# Substitutions in a minibinder against a DUF2442 protein

Target, a DUF2442 domain-containing protein from Gammaproteobacteria: MPTPIKWRVNAVEVVGHLSLLVTFNDGTQGRVTIAPQWLTGVFADLQQPDMFKAVFVEHGAVTWENGLDLDPKSMYDAIAAHGHYNIV

Starting minibinder, 72 residues: QNSAYPFIGPRMVKLFYEWFKERGENKELAELLRKVPEGWDRGEGPSSQMKRLFRSNPELRREFEEFLEALQ

Folding the sequences together gives this model.
């Protein structure tokens, strides 16, 4: 039986402006924020609340329909070490 | 940090692969990208895999930056 991948995301919830609460397969949980400077070009739509709220989990990662997703291992490592992940 | 690595998850890798395959004539690099998802079931993270590929293949990093601009 393969070892479960602990850094796969299994739940995501919007908890504020450009802010998410992310839960991983091993129960680790933490807040993730995205600095607005990243939300330009094709990603600019995520500054619209309705677009940001349309977040979901795909392939164990926080994902949006426009092609943006977040690397789950980087997020897991930061949350496990510091309790949060600020993408600045 | 001025890199896009936080935004290189599984979907981004797949989208970049499709874009690179269609535009590029470098079949060897396209094959390397095609195999990236095989590592996810072994616990490799997409962002760290892409960091390794870009370090070994600087032209792939330039193509990724062009791909991000093309997503506009």
């Amino acid at each position: 039986m393969p070892t479960p991948i602990k850094w796969r995301v299994n739940a995501v919830e919007v908890v504020g402006h450009l802010s998410l609460l992310v839960t991983f397969n091993d129960g680790t949980q933490g807040r993730v924020t995205i600095a607005p400077q990243w939300l330009t070009g094709v990603f600019a739509d995520l500054q619209q609340p309705d677009m940001f709220k349309a977040v979901f989990v795909e392939h164990g990662a926080v994902t949006w329909e426009n092609g943006l997703d977040l690397d789950p291992k980087s997020m897991y490592d930061a949350i496990a070490a510091h309790g949060h992940y600020n993408i600045v | 940090q001025n890199s896009a690595y936080p935004f290189i998850g599984p979907r981004m890798v797949k989208l970049f692969y499709e874009w690179f395959k269609e535009r590029g004539e470098n079949k060897e690099l396209a094959e390397l990208l095609r195999k990236v998802p095989e590592g996810w079931d072994r616990g490799e993270g997409p962002s760290s895999q892409m960091k390794r590929l870009f370090r070994s293949n600087p032209e792939l990093r330039r193509e990724f930056e062009e791909f991000l601009e093309a997503l506009q």

The site combined a hydrophobic patch (target Ile34, Trp38, Phe43, Leu70 and Ile87), an acidic stretch (target Glu58, Asp69 and Asp71) and a loop bearing target Trp7 and Arg8. Binder Phe7 lay on the patch, and binder Arg11 formed a salt bridge with target Glu58. The backbone of binder Gly9, Arg11 and Met12 hydrogen-bonded to target Asp69.

All structures were computed, so every effect on binding is a prediction rather than a measurement. Each mutant was made from the parent sequence, meaning the best design at that point.

## The first helix and the loops

The M12Y mutant was predicted to bind far less strongly than the parent sequence. Binder Met12, in the first helix, had offered its backbone to target Asp69, but with tyrosine the binder could not be placed reliably. The rigid ring may have been too bulky beside that bond.

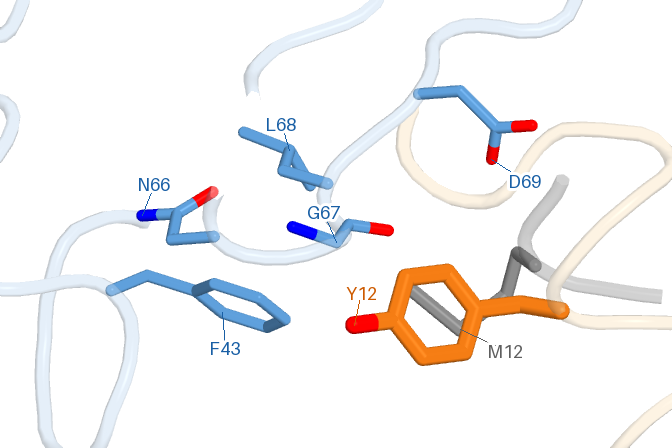
M12Y near target Phe43, Leu68 and Asp69, with the old side chain gray, the new one orange and target residues blue. Dashes in these pictures mark polar contacts in a single prediction; the discussion ignores those that don't recur across predictions.

Grafting P6K and G43R onto the parent sequence greatly loosened its modelled grip. Both were loop positions: binder Pro6 had rested on target Ile87 and paired backbones with Asp71, while the binder's Gly43 backbone had bonded to target Trp7. No dependable complex emerged. Proline and glycine often set a loop's shape, so either substitution could have been responsible.

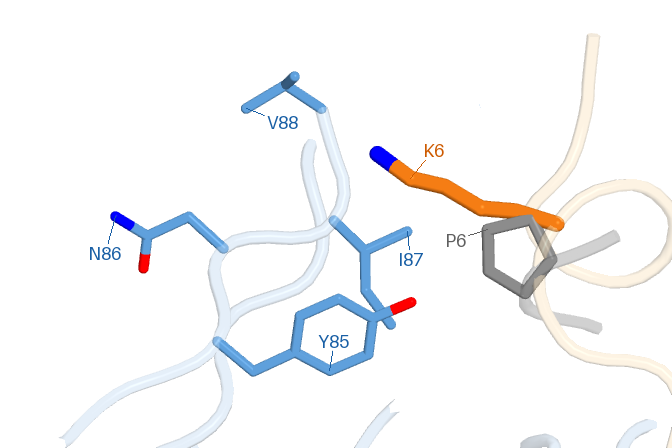
P6K, with the mutant laid onto the earlier design's pose, near target Tyr85, Asn86 and Ile87.

The complex carrying R11L and Q72Y was computed to be far less tight than the parent's. Binder Arg11 had paired with target Glu58, and the binder's terminal Gln72 had touched target Gly41. The mutant's position was uncertain. Leucine cannot form a salt bridge, making R11L the likelier cause, though it was not isolated.

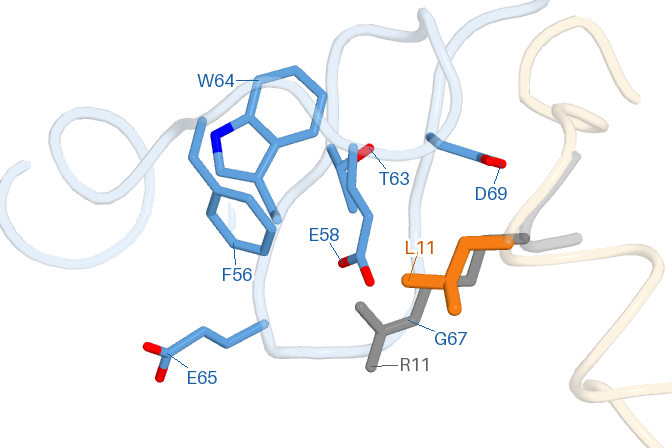
R11L among target Glu58, Thr63, Glu65 and Asp69.

## The third helix and the N-terminus

The mutant with P46A and S47A seemed, as modelled, to bind less strongly than the parent sequence. In the binder's third helix, position 46 traded packing on target Pro72 for a backbone hydrogen bond to Asp71. Position 47 still touched target Asp71 but lost its own bond there. The binder's N-terminal loop also shifted its backbone pairing, leaving no single cause.

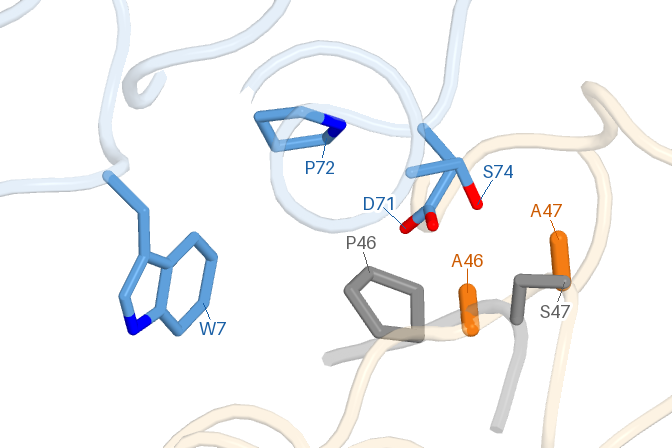
P46A and S47A beside target Trp7, Asp71, Pro72 and Ser74.

Introducing S3A greatly improved the predicted grip, and this mutant became the parent sequence. Binder Ser3, in the N-terminal loop, had only grazed target Trp38, and alanine made no lasting contact. However, binder Ala4 now reached target Phe43, and binder Pro46 met target Trp7. The benefit was probably indirect, with removal of the hydroxyl letting the loop settle against the hydrophobic patch.

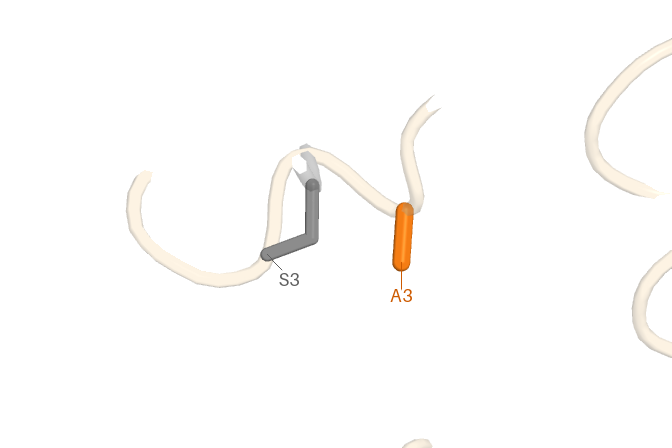
S3A, with the old binder laid onto the new pose and no target residue close enough to draw.

With S47N, the modelled complex held far less tightly than that of the new parent sequence. Like alanine before it, binder Asn47 touched target Asp71 without serine's backbone hydrogen bond. Binder Ala4 and Pro6 also lost their contacts. Serine's small polar side chain may have suited this spot, although alanine was tried only in combination.

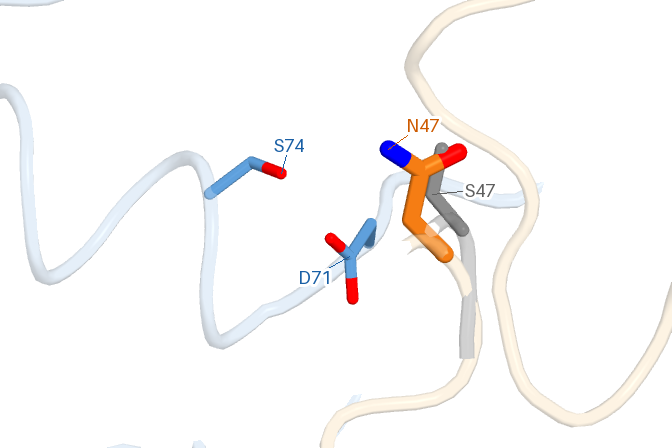
S47N next to target Asp71 and Ser74.

## Around target Asp69, Asp71 and Trp7

The I8Y mutant was expected to bind far less strongly than the parent sequence. Binder Ile8, in the loop before the first helix, had only skimmed target Asp69 and Asp71. Tyrosine reached target Leu68, but the loop's backbone pairing shifted, and binder Ala4 and Pro6 left target Phe43 and Ile87. The new contact apparently came at the expense of the loop's fit.

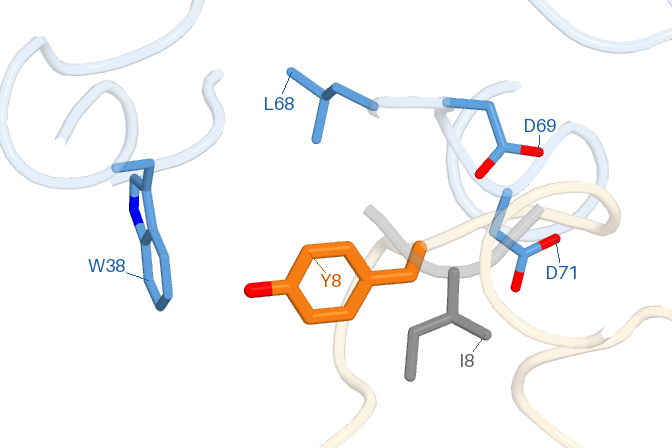
I8Y with target Trp38, Leu68, Asp69 and Asp71.

Placing I8H on the parent sequence sharply loosened its computed grip. Histidine merely brushed target Asp71. Next door, binder Phe7 exchanged target Ile34 and Ile87 for Leu68, and binder Ala4 left target Phe43. This suggested that the branched isoleucine helped position its neighbours.

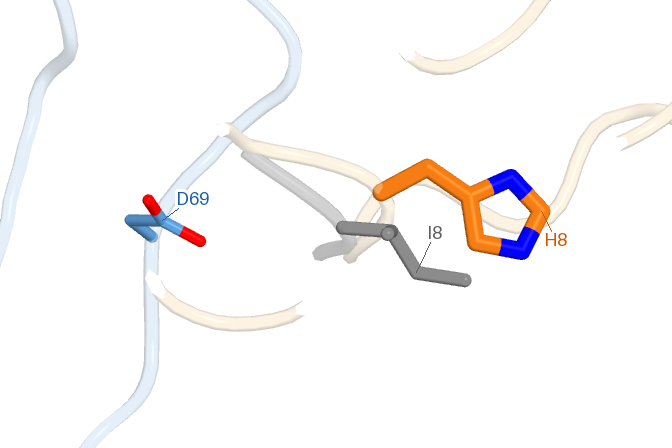
I8H beside target Asp69.

The E44Y complex was predicted to be far less tight than the parent's. Binder Glu44, a loop residue, had lain at the fringe of target Trp7 and Lys73, and tyrosine kept only a faint touch on Trp7. Binder Ala4 lost target Phe43. An attraction to the lysine may have gone, but the contacts did not explain so large a drop.

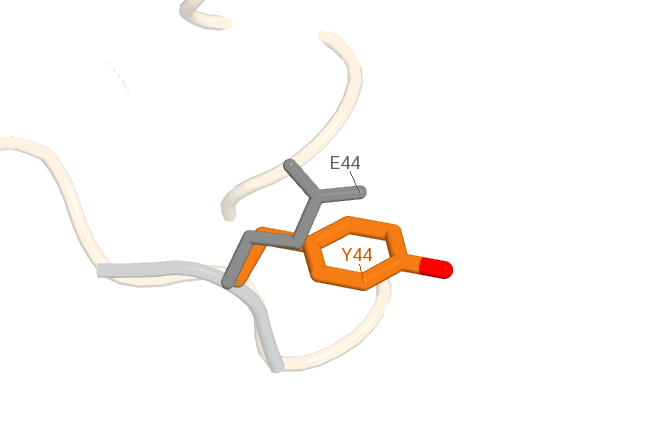
E44Y, with no target residue near enough to draw.

In the models, the P10A mutant bound far less strongly than the parent sequence. Binder Pro10 had opened the first helix against target His59, Ala61 and Pro72, whereas alanine scarcely reached Asp69. The bond from binder Met12 to target Asp69 also disappeared. The proline ring probably supplied both packing and a firm start to the helix.

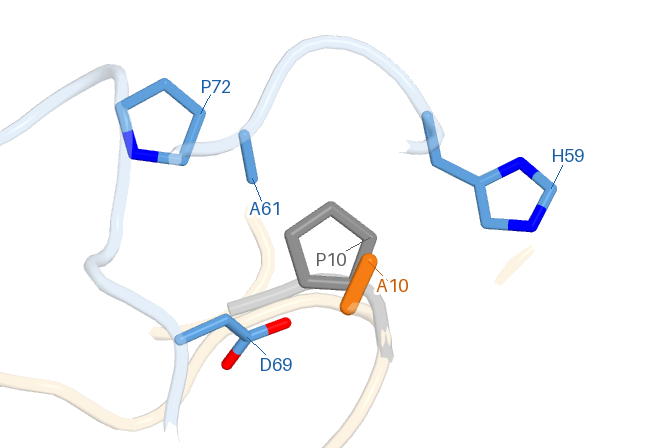
P10A among target His59, Ala61, Asp69 and Pro72.

Adding M12F to the parent sequence greatly weakened its predicted grip. Phenylalanine lay against target Leu68, as methionine had, but lost the backbone bond to target Asp69, and binder Ser47 lost its bond to target Asp71. As with tyrosine, a ring seemed harder to accommodate than a flexible chain.

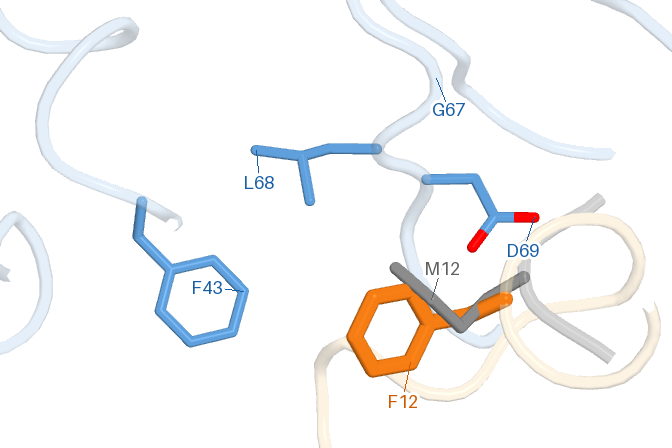
M12F near target Phe43, Gly67, Leu68 and Asp69.

The I8R complex was computed to hold far less tightly than the parent's. Binder Ile8 had bordered target Asp69 and Asp71, yet a positive charge near those acids yielded no trustworthy arrangement. With no new contacts to inspect, a disturbed loop remained only a plausible explanation.

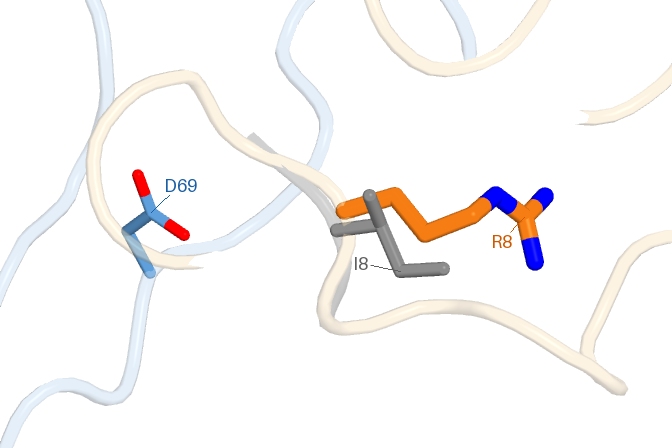
I8R beside target Asp69.

The mutant combining R11E and S47V was predicted to bind far more weakly than the parent sequence. Binder Arg11 had engaged target Glu58 and the Trp64 backbone, and binder Ser47 had bonded to target Asp71. The mutant could not be placed with confidence. Glutamate would probably be repelled by target Glu58 and Asp69, but the valine may also have contributed.

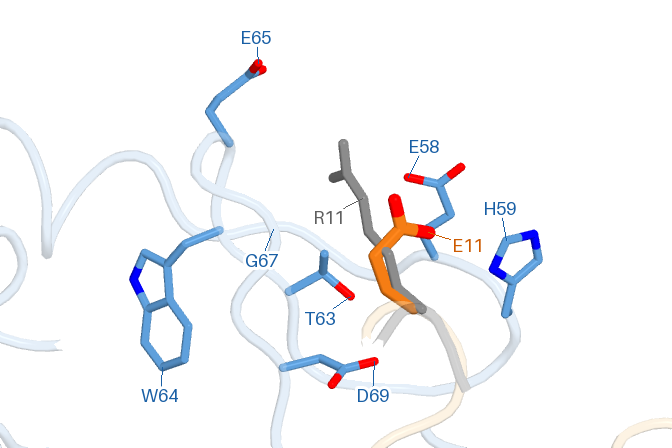
R11E among target Glu58, Trp64, Glu65 and Asp69.

## The flanks of the site and the first helix

Grafting Y5N onto the parent sequence greatly loosened its modelled grip. Binder Tyr5, in the N-terminal loop, had hardly met target Asp71. Asparagine lay against target Trp38 instead, while binder Ala4 lost target Phe43 and binder Phe7 lost target Ile87. Tyrosine may therefore have supported the loop's shape.

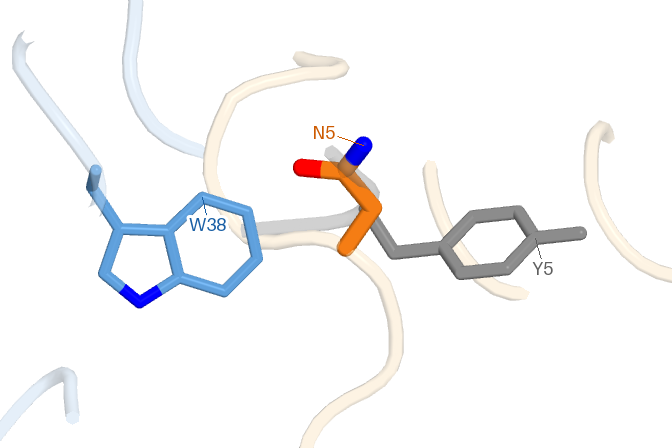
Y5N next to target Trp38.

The complex carrying L15Q and W40Y was predicted to bind more tightly than the parent's, and both substitutions joined S3A in the parent sequence. In the first helix, binder Gln15 kept leucine's contact with target Gly67 and added a hydrogen bond to its backbone. In the second, binder Trp40 had rested only on target Trp7. Tyrosine also reached target Arg8, His59 and Pro72, and bonded to the backbone of target His59 and Gly60, presumably through its hydroxyl. These gains apparently outweighed the loss of backbone bonds from binder Gly43 and Ser47, but this mutant could not separate the two substitutions.

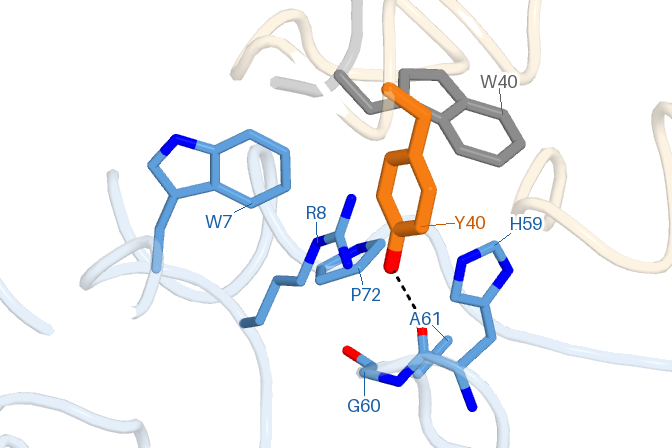
W40Y among target Trp7, Arg8, His59, Gly60 and Pro72.

The M12L mutant appeared, by computation, to bind far less strongly than the updated parent sequence. Leucine preserved the backbone bond to target Asp69, while binder Tyr40 lost its bond to target Gly60. The contacts explained little of the drop. Taken with the aromatic mutants, it suggested a preference for methionine's unbranched chain.

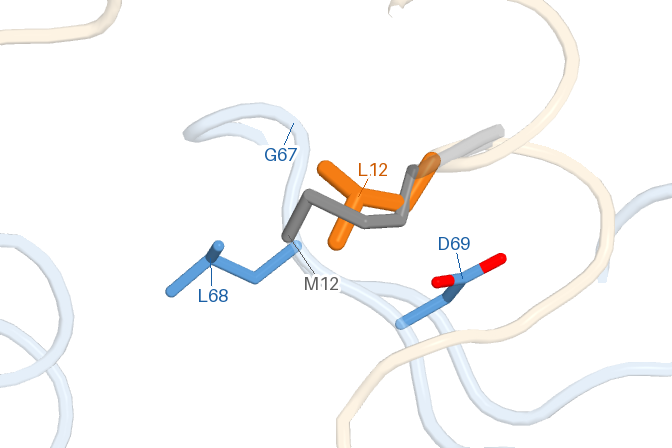
M12L beside target Gly67, Leu68 and Asp69.

Introducing A4L left the predicted grip about unchanged, and the substitution was not kept. Binder Ala4 had sat against target Trp38 and Phe43, whereas leucine found no stable partner. Binder Ala3 took up contact with target Trp38, which may have compensated.

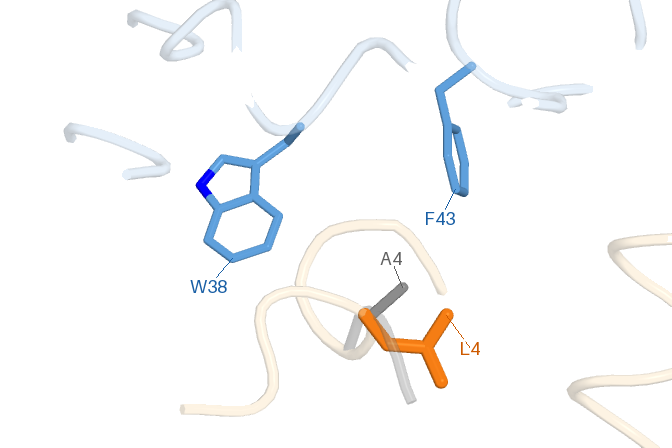
A4L near target Trp38 and Phe43.

With I8H, now on the parent sequence containing Gln15 and Tyr40, the modelled complex was less tight than the parent's. Histidine, like isoleucine, only grazed target Asp69 and Asp71. Binder Phe7 again lost target Ile34 and Ile87, strengthening the inference that binder Ile8 helped seat that ring.

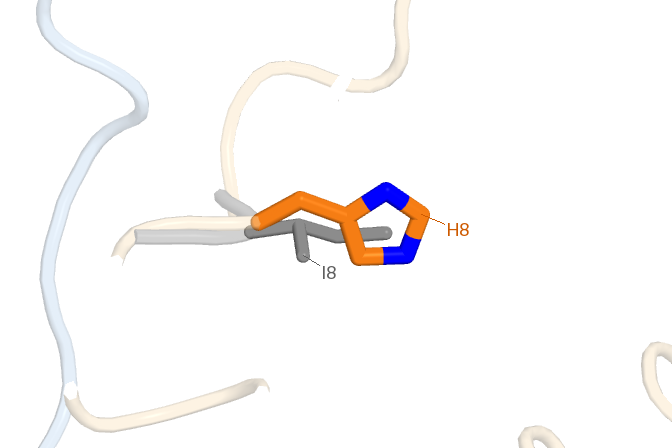
I8H, with no target residue within drawing range.

The Q15S mutant was predicted to bind about as strongly as the parent sequence, which was retained. The shorter serine lost glutamine's packing and hydrogen bond at target Gly67. Binder Tyr40 gave up its contacts with target His59 and its packing on Arg8, while binder Pro10 gained target His59 and Pro72. The glutamine's bond thus looked dispensable, hinting, without proof, that W40Y had mattered more than L15Q.

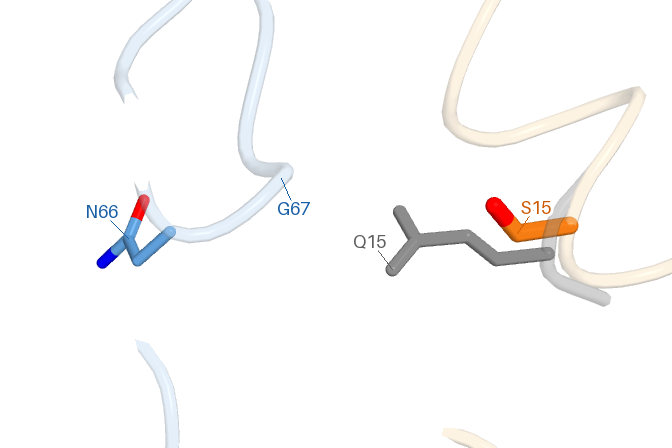
Q15S next to target Asn66 and Gly67.

## The whole interface

The best design carried S3A, L15Q and W40Y, and was predicted to bind far more strongly than the starting minibinder.

Final sequence: QNAAYPFIGPRMVKQFYEWFKERGENKELAELLRKVPEGYDRGEGPSSQMKRLFRSNPELRREFEEFLEALQ

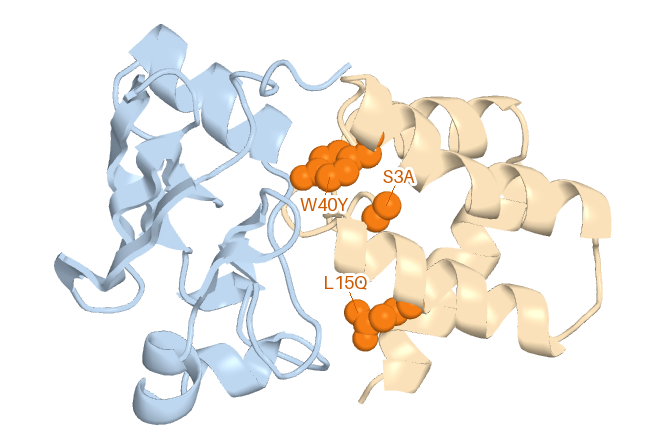
The final complex, with the target pale blue, the binder pale orange and the side chains of S3A, L15Q and W40Y as orange spheres.

The predictions favored a binder that presented the start of its first helix to target Asp69, with proline at position 10 and flexible methionine at 12. Binder Arg11 complemented target Glu58, though it was only replaced alongside other residues. Binder Phe7, never itself varied, covered the hydrophobic patch, and binder Pro6 paired backbones with target Asp71. On the flanks, the favored binder had alanine at 3, proline and serine at 46 and 47, and tyrosine at 40, combining aromatic packing with hydrogen bonds to the target backbone. Positions 4 and 15 tolerated leucine and serine, respectively.

The predictions disfavored rings or branching at binder position 12, alanine at 10, asparagine at 47 and, probably, loss of the positive charge at 11. They also favored keeping binder Tyr5, Ile8 and Glu44. These loop residues made little contact with the target, yet every replacement tried weakened predicted binding, possibly by unsettling the residues that did make contact.